# Nanobody variants against a Lentilactobacillus DUF2642 protein

A lone phenylalanine sits among the alanines and valines on a β-sheet face of the target, a DUF2642 domain-containing protein from Lentilactobacillus. The nanobody reviewed here covers that ring and runs its CDR3 along a neighbouring strand. All structures and binding outcomes described below come from computational prediction, not from experiment.

Target sequence: MTMLTIATKEISNELMNAYKNKKLVRIQTGDGTLTGSVAAVNDDQAFIERPAKGVTVVKLGSIDHVQVLN

Starting nanobody: EVQLVESGGGLVQPGGSLRLSCAASGFPSSNNYFIHWVRRAPGKGEELVARLFVAQGSTYYADSVKGRFTISADISKNTAYLQMNSLRVEDTAVYYCARFTVPDLSGGWAHAIAHWGQGTLVTVSS

Folding the sequences together gives this model.
């Protein structure tokens, strides 16, 4: 079940822009920080790729902050 | 039990083509997974060559292979492919397919579960 807040919609838009522009991101959650490229974003999840290390699935609602990197 | 088997490697001259296959068996029916092709060249670490998210069809290619390699999947055959054209000596490596299955999340995030094949050798040489 997808649950989006205003903050979550803003985070989803940032991640989608990073996906489209092929930018790396640093994602902060309560469970830690992830750095990688955005492989996909759907209604309630983001998929973060670290080269040769695989895919991490992140609930959008669990993201506190996204930093787009060059 | 789950299994990935790569095939299609071999010896080819520069400028040639090869098509690698990654046949999957034993996985639950789903398109919610990623396929990666990763290569290891002598004296180098792992390089992600291509990635496909099967559910959405989104792809990624390393700059070193863009325009030359194409990743695809035939869901009905449970097989992924890497079409490699205009091959170069630098493409010489063992090529592995990996399938990353999206888990059910209990927390805020989780690493996808990786399954790897045993690899197939591609040698590009005159």
């Amino acid at each position: 079940m997808t649950m989006l807040t205003i903050a979550t919609k803003e985070i989803s838009n940032e991640l989608m822009n990073a996906y489209k522009n092929k930018k790396l991101v640093r994602i902060q959650t309560g469970d830690g920080t992830l750095t990688g490229s955005v492989a996909a974003v759907n209604d309630d999840q983001a998929f973060i790729e670290r080269p040769a290390k695989g895919v991490t699935v992140v609930k959008l609602g669990s993201i506190d902050h996204v930093q787009v990197l060059n | 039990e789950v299994q990935l088997v790569e095939s299609g490697g071999g010896l080819v001259q520069p400028g040639g083509s090869l098509r690698l296959s990654c046949a999957a068996s034993g996985f639950p029916s789903s398109n919610n997974y990623f396929i990666h092709w990763v290569r290891r060249a002598p004296g180098k670490g792992e390089e992600l060559v291509a990635r496909l998210f099967v559910a959405q069809g989104s792809t990624y290619y390393a700059d070193s292979v863009k325009g030359r390699f194409t990743i695809s999947a035939d869901i009905s055959k449970n097989t992924a492919y890497l079409q490699m054209n205009s091959l170069r000596v630098e493409d010489t490596a063992v090529y592995y397919c990996a399938r990353f299955t999206v888990p059910d999340l209990s927390g805020g995030w989780a690493h996808a579960i990786a399954h790897w094949g045993q690899g197939t050798l591609v040698t590009v040489s005159s």

Residues are numbered sequentially along each chain, not by an antibody scheme. In the starting model, binder Phe34, Phe53 and Val102 surround the target's phenylalanine, Phe47, and binder Arg51 forms a salt bridge with target Glu49. The CDR3 backbone pairs with that of target Val55, Val57 and Lys59. Each step is compared with the parent sequence, meaning the best design up to that point.

## Step 1: Tyrosine in place of Phe100, aspartate in place of Gly108

With these two CDR3 mutations, predicted affinity is higher. Phe100 rests against target Gly54, and tyrosine extends that contact to Val55. Gly108 offers only backbone hydrogen bonds, to target Asp31 and Lys59. Aspartate keeps them and adds bonds to the target's Thr29 and Ser62 and to the backbone of Gly30 and Asp31.

This network may offset the like charge of target Asp31 nearby, although neither mutation can be credited alone. Both enter the parent sequence.

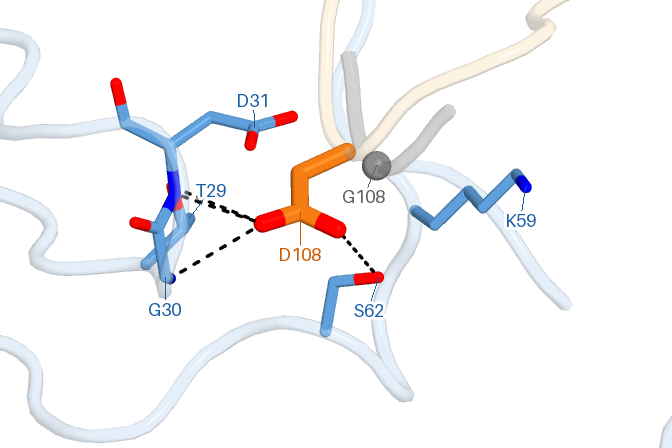
Aspartate (orange) in place of Gly108 (gray), with target Thr29, Gly30, Asp31, Lys59 and Ser62 in blue. Each close-up shows one of several predicted models, with close polar atoms joined by dashes; only those that persist from model to model count as bonds in the text.

## Step 2: Histidine in place of Asp108

Histidine in place of Asp108 is predicted to diminish binding sharply. The nanobody no longer has a reliable placement, so its new contacts are unknown. Aspartate fits closely between the target's Thr29 to Asp31 turn and Ser62, where a bulkier ring probably cannot reproduce the carboxylate's hydrogen bonds. Asp108 stays.

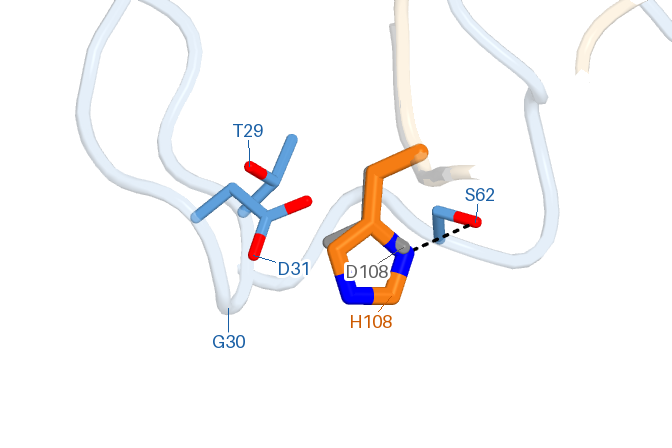
Histidine in place of Asp108, with target Thr29, Gly30, Asp31 and Ser62.

## Step 3: Phenylalanine in place of Ala112

Phenylalanine in place of Ala112, in CDR3, brings a large predicted loss. Alanine lies against target Val55 while their backbones hydrogen-bond, whereas the variant yields no dependable complex. A large ring may hold the paired strands apart, and the mutation is dropped.

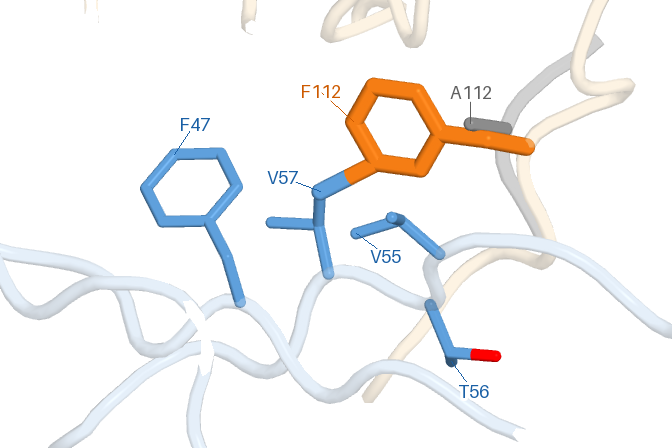
Phenylalanine in place of Ala112, near target Phe47, Val55, Thr56 and Val57.

## Step 4: Aspartate in place of Asn32, serine in place of Gln56

This pair underperforms badly in silico and leaves the binding mode uncertain. In the parent sequence, Asn32 of CDR1 has no consistent contact with the target, while Gln56 of CDR2 hydrogen-bonds to the backbone of target Val41. Serine may be too short to make that bond, but this step cannot separate its effect from that of the added charge. Neither mutation is kept.

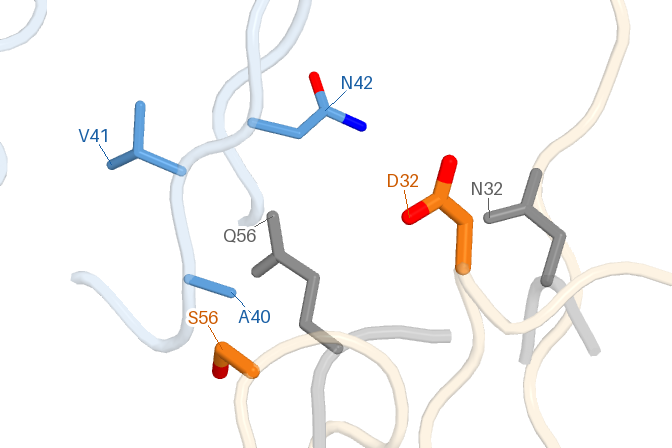
Serine in place of Gln56 and aspartate in place of Asn32, with target Ala40, Val41 and Asn42.

## Step 5: Serine in place of Tyr100

Predicted affinity is far lower with serine in place of Tyr100. The tyrosine ring covers target Gly54 and Val55, and without it the nanobody cannot be positioned with confidence. Glycine leaves the backbone open to a flat ring, and serine presumably supplies too little surface to cover it. Tyr100 remains.

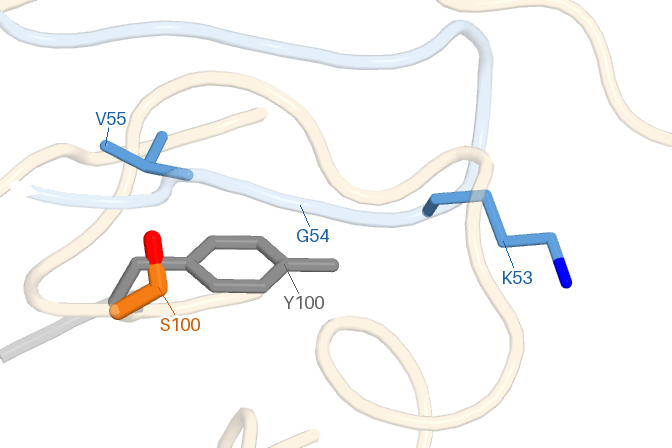
Serine in place of Tyr100, overlaid on the parent pose beside target Lys53, Gly54 and Val55.

## Step 6: Serine in place of Ala112

Serine in place of Ala112 is predicted to be neutral. It preserves alanine's packing and backbone pairing with target Val55 and adds a side-chain hydrogen bond to that residue's backbone. Elsewhere, binder Gln56 gains contact with target Asn42, while binder Trp109 loses contact with target Thr29. A small side chain seems to fit, with the extra bond perhaps only repaying the cost of taking a hydroxyl out of water. The parent sequence keeps alanine.

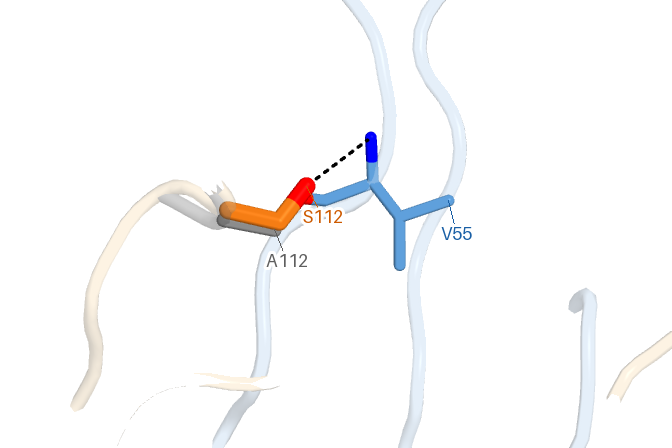
Serine in place of Ala112, next to target Val55.

## Step 7: Asparagine in place of Arg51, lysine in place of Gly107

Together these mutations are predicted to be strongly deleterious, and no trustworthy arrangement of the chains emerges. Arg51 in CDR2 lies against target Ala39 and pairs with Glu49, a salt bridge that neutral asparagine cannot form. Gly107 in CDR3 bonds through its backbone to target Lys59, so lysine there could restrict the loop or bring like charges together. Either mutation could account for the result, and both are discarded.

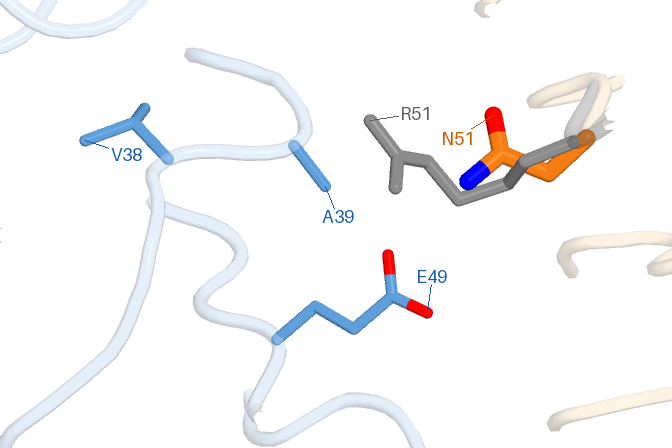
Asparagine in place of Arg51, superimposed on the parent pose with target Val38, Ala39 and Glu49.

## Step 8: Asparagine in place of Ser58

Asparagine in place of Ser58, in CDR2, is predicted to boost binding. Serine only grazes target Tyr19, Ala39 and Ala40. Asparagine hydrogen-bonds to Tyr19, on a target helix, and settles against both that ring and Ala40. Its extra reach appears to close a gap at this side of the interface. Asn58 joins the parent sequence.

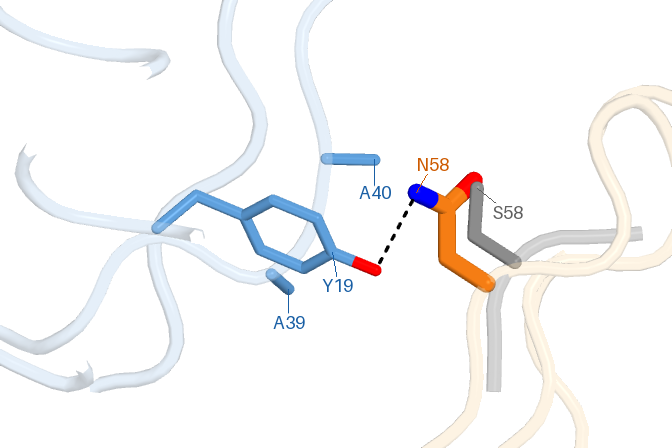
Asparagine in place of Ser58, with target Tyr19, Ala39 and Ala40.

## Step 9: Tryptophan in place of Ala110

A steep predicted loss follows from tryptophan in place of Ala110. This CDR3 alanine pairs with target Val57, backbone to backbone, in the middle of the shared strand contact. The variant's complex is too uncertain to interpret, but an indole plausibly has no room so close to the target strand. Alanine is retained.

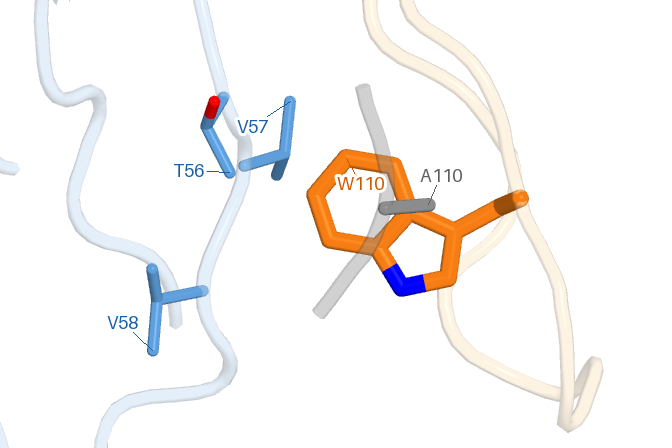
Tryptophan in place of Ala110, laid over the parent pose alongside target Thr56, Val57 and Val58.

## Step 10: Arginine in place of Gly107, asparagine in place of Asp108

The double mutant underperforms the parent sequence in silico. Arginine lacks glycine's backbone bond to target Lys59 and merely brushes that residue and Asp31. Asparagine keeps the backbone pairing with target Lys59 and hydrogen-bonds to Asp31, but gives up aspartate's bonds to target Ser62 and the backbone of the turn. Binder His111 gains packing against target Thr56, and binder Trp109 loses it against Thr29.

Removing the charge repulsion apparently does not make up for the lost bonds, although each mutation's share is unknown. Neither is carried forward.

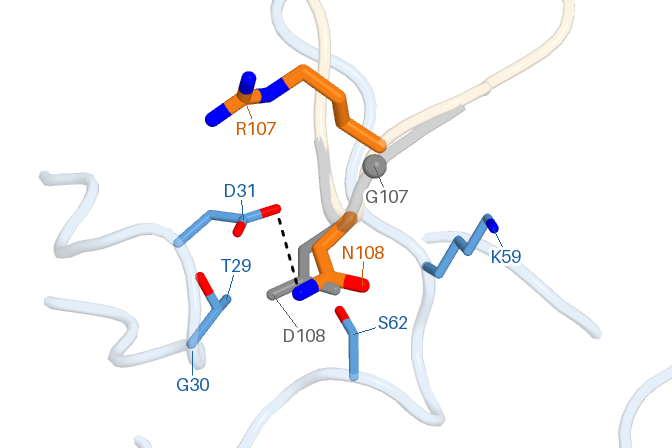
Asparagine in place of Asp108 and arginine in place of Gly107, with target Thr29, Gly30, Asp31, Lys59 and Ser62.

## Step 11: Isoleucine in place of Phe53

With isoleucine in place of Phe53, predicted affinity is much lower. The CDR2 ring sits against target Ala40 and Phe47, whereas the variant finds no convincing position on the target. Hydrophobicity alone seems insufficient, perhaps because a shorter, branched side chain cannot match the contact between aromatic rings. Phe53 stays.

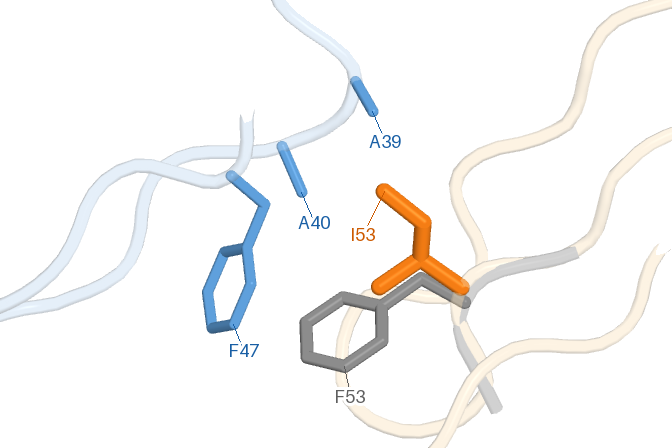
Isoleucine in place of Phe53, overlaid on the parent pose with target Ala39, Ala40 and Phe47.

## Step 12: Serine in place of Gln56

On its own, serine in place of Gln56 is predicted to be highly deleterious. Glutamine bonds to the backbone of target Val41 and, in this parent sequence, also touches target Asn42. With serine the docking is again unresolved. The mutation could therefore explain step 4 without any help from position 32, probably through its lack of reach. Gln56 is kept.

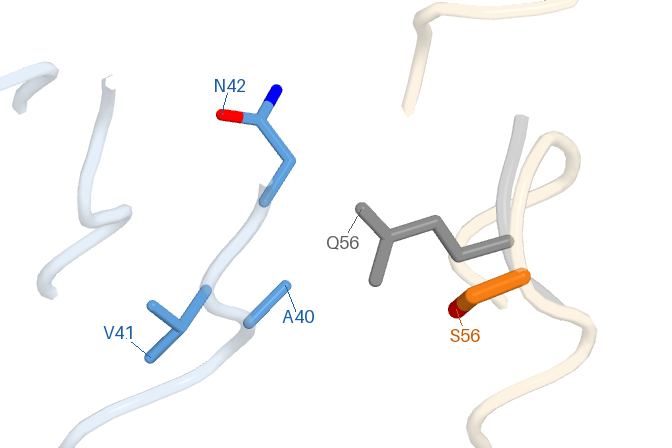
Serine in place of Gln56, beside target Ala40, Val41 and Asn42.

## Step 13: Arginine in place of Phe34

Arginine in place of Phe34, in CDR1, is predicted to diminish binding severely. Phenylalanine occupies the nonpolar patch formed by target Ala39, Phe47 and Val55. No well-defined complex is obtained with arginine, which would probably have to bury its charge there. The parent sequence is unchanged.

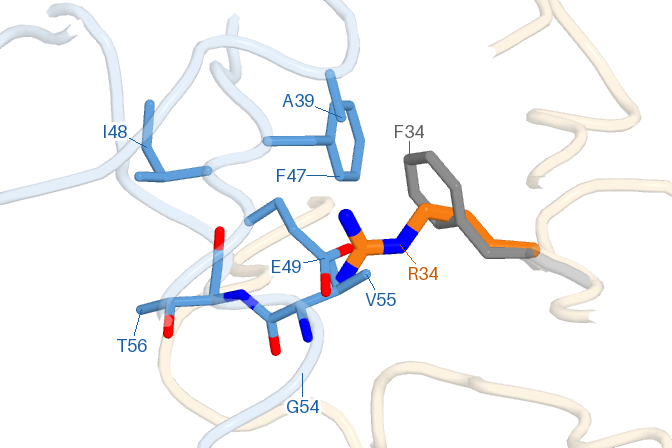
Arginine in place of Phe34, set on the parent pose among target Ala39, Phe47, Ile48, Glu49, Gly54, Val55 and Thr56.

## Step 14: Glutamine in place of Asn58

Glutamine in place of Asn58 gives a large predicted loss. It still lies against target Tyr19 and Ala40, but the hydrogen bond to Tyr19 disappears, as does the bond from binder Gln56 to the backbone of target Val41. The position appears sensitive to length: serine falls short, asparagine fits, and another methylene misplaces the amide. Asn58 remains.

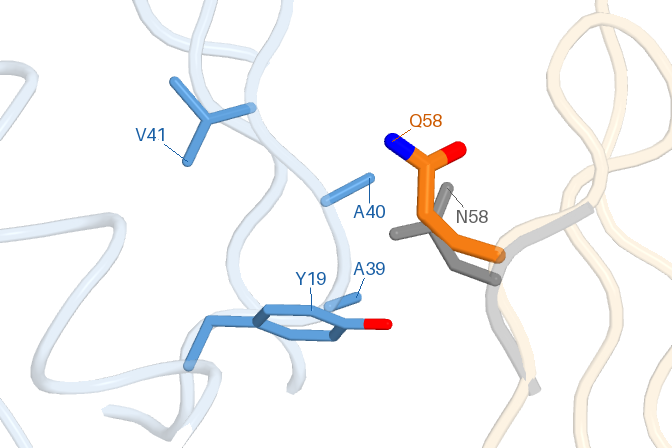
Glutamine in place of Asn58, with target Tyr19, Ala39, Ala40 and Val41.

## Step 15: Arginine in place of Tyr100

Arginine in place of Tyr100 underperforms by a wide margin in silico. It removes the ring that covers target Gly54 and Val55, and its own contacts cannot be assigned reliably. Since phenylalanine and tyrosine both support a defined interface while serine and arginine do not, the position seems to need an aromatic side chain. Tyrosine is retained.

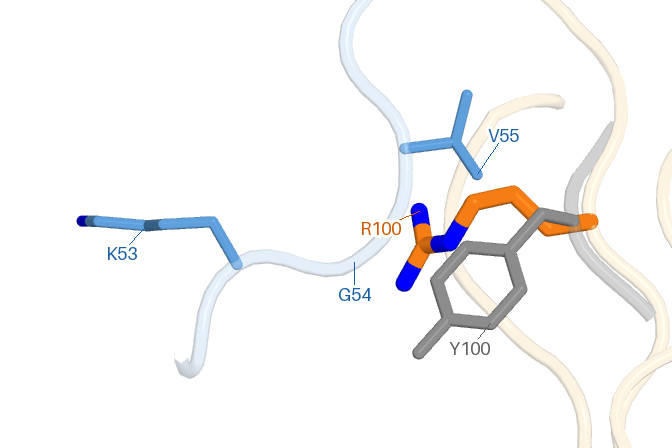
Arginine in place of Tyr100, superimposed on the parent pose near target Lys53, Gly54 and Val55.

## Step 16: Aspartate in place of His111

Aspartate in place of His111, in CDR3, is predicted to be beneficial. Histidine hydrogen-bonds to target Thr56, and aspartate does the same while adding a salt bridge to target Arg50. Binder Leu48, in the framework, also comes into contact with target Glu49. The new charge pair is the likeliest reason for the gain, and Asp111 is adopted.

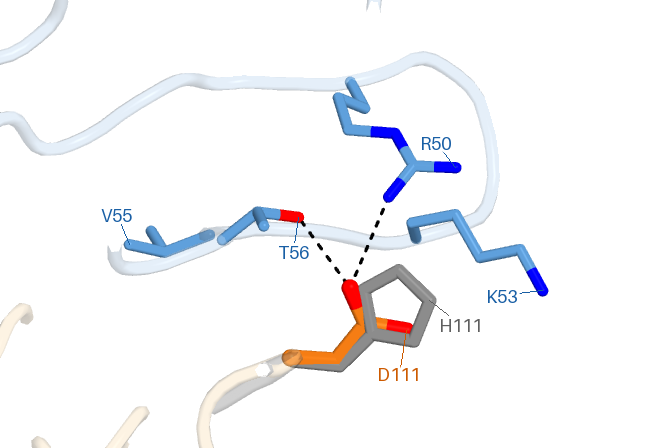
Aspartate in place of His111, with target Arg50, Lys53, Val55 and Thr56.

## The resulting design

The best design overall comes from step 16 and differs from the start by Asn58, Tyr100, Asp108 and Asp111. Its predicted affinity is far higher than that of the starting nanobody, and its interface is modelled with confidence.

Final nanobody: EVQLVESGGGLVQPGGSLRLSCAASGFPSSNNYFIHWVRRAPGKGEELVARLFVAQGNTYYADSVKGRFTISADISKNTAYLQMNSLRVEDTAVYYCARYTVPDLSGDWADAIAHWGQGTLVTVSS

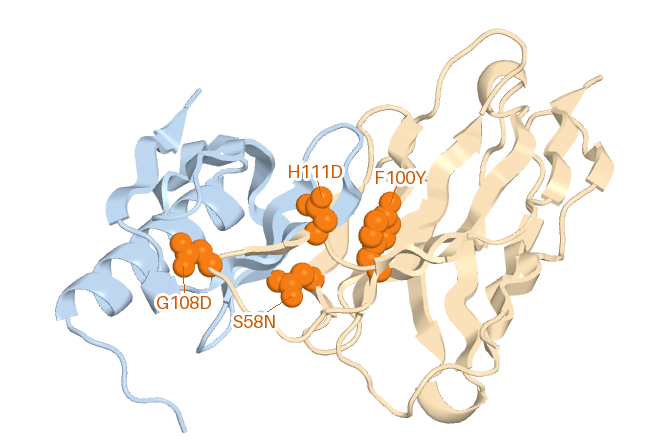
The final complex, with the target in pale blue, the binder in pale orange and the side chains that differ from the start as orange spheres.

## What this target wants from a binder

The predictions favor aromatic cover for the target's nonpolar face, with binder Phe34 and Phe53 around target Phe47 and a ring at binder position 100 over target Gly54 and Val55. Binder Val102, Leu105 and Trp109 extend the packing, though no step varies them.

Along the target strand from Val55 to Lys59, they favor a CDR3 close enough to pair backbones. That means small side chains: alanine at binder position 110, and alanine or serine at 112.

Around this core, the models prefer polar side chains of matching length and charge. Binder Gln56 reaches the backbone of target Val41, binder Asn58 meets target Tyr19, binder Asp108 engages the target's Gly30 and Asp31 turn and Ser62, and binder Asp111 pairs with target Arg50. Binder Arg51, opposite target Glu49, and binder Gly107 also look worth keeping, although neither is mutated alone.

The predictions argue against bulky rings at binder positions 108, 110 and 112, against trading away the aromatics at 34, 53 and 100, and against shortening Gln56 or lengthening Asn58.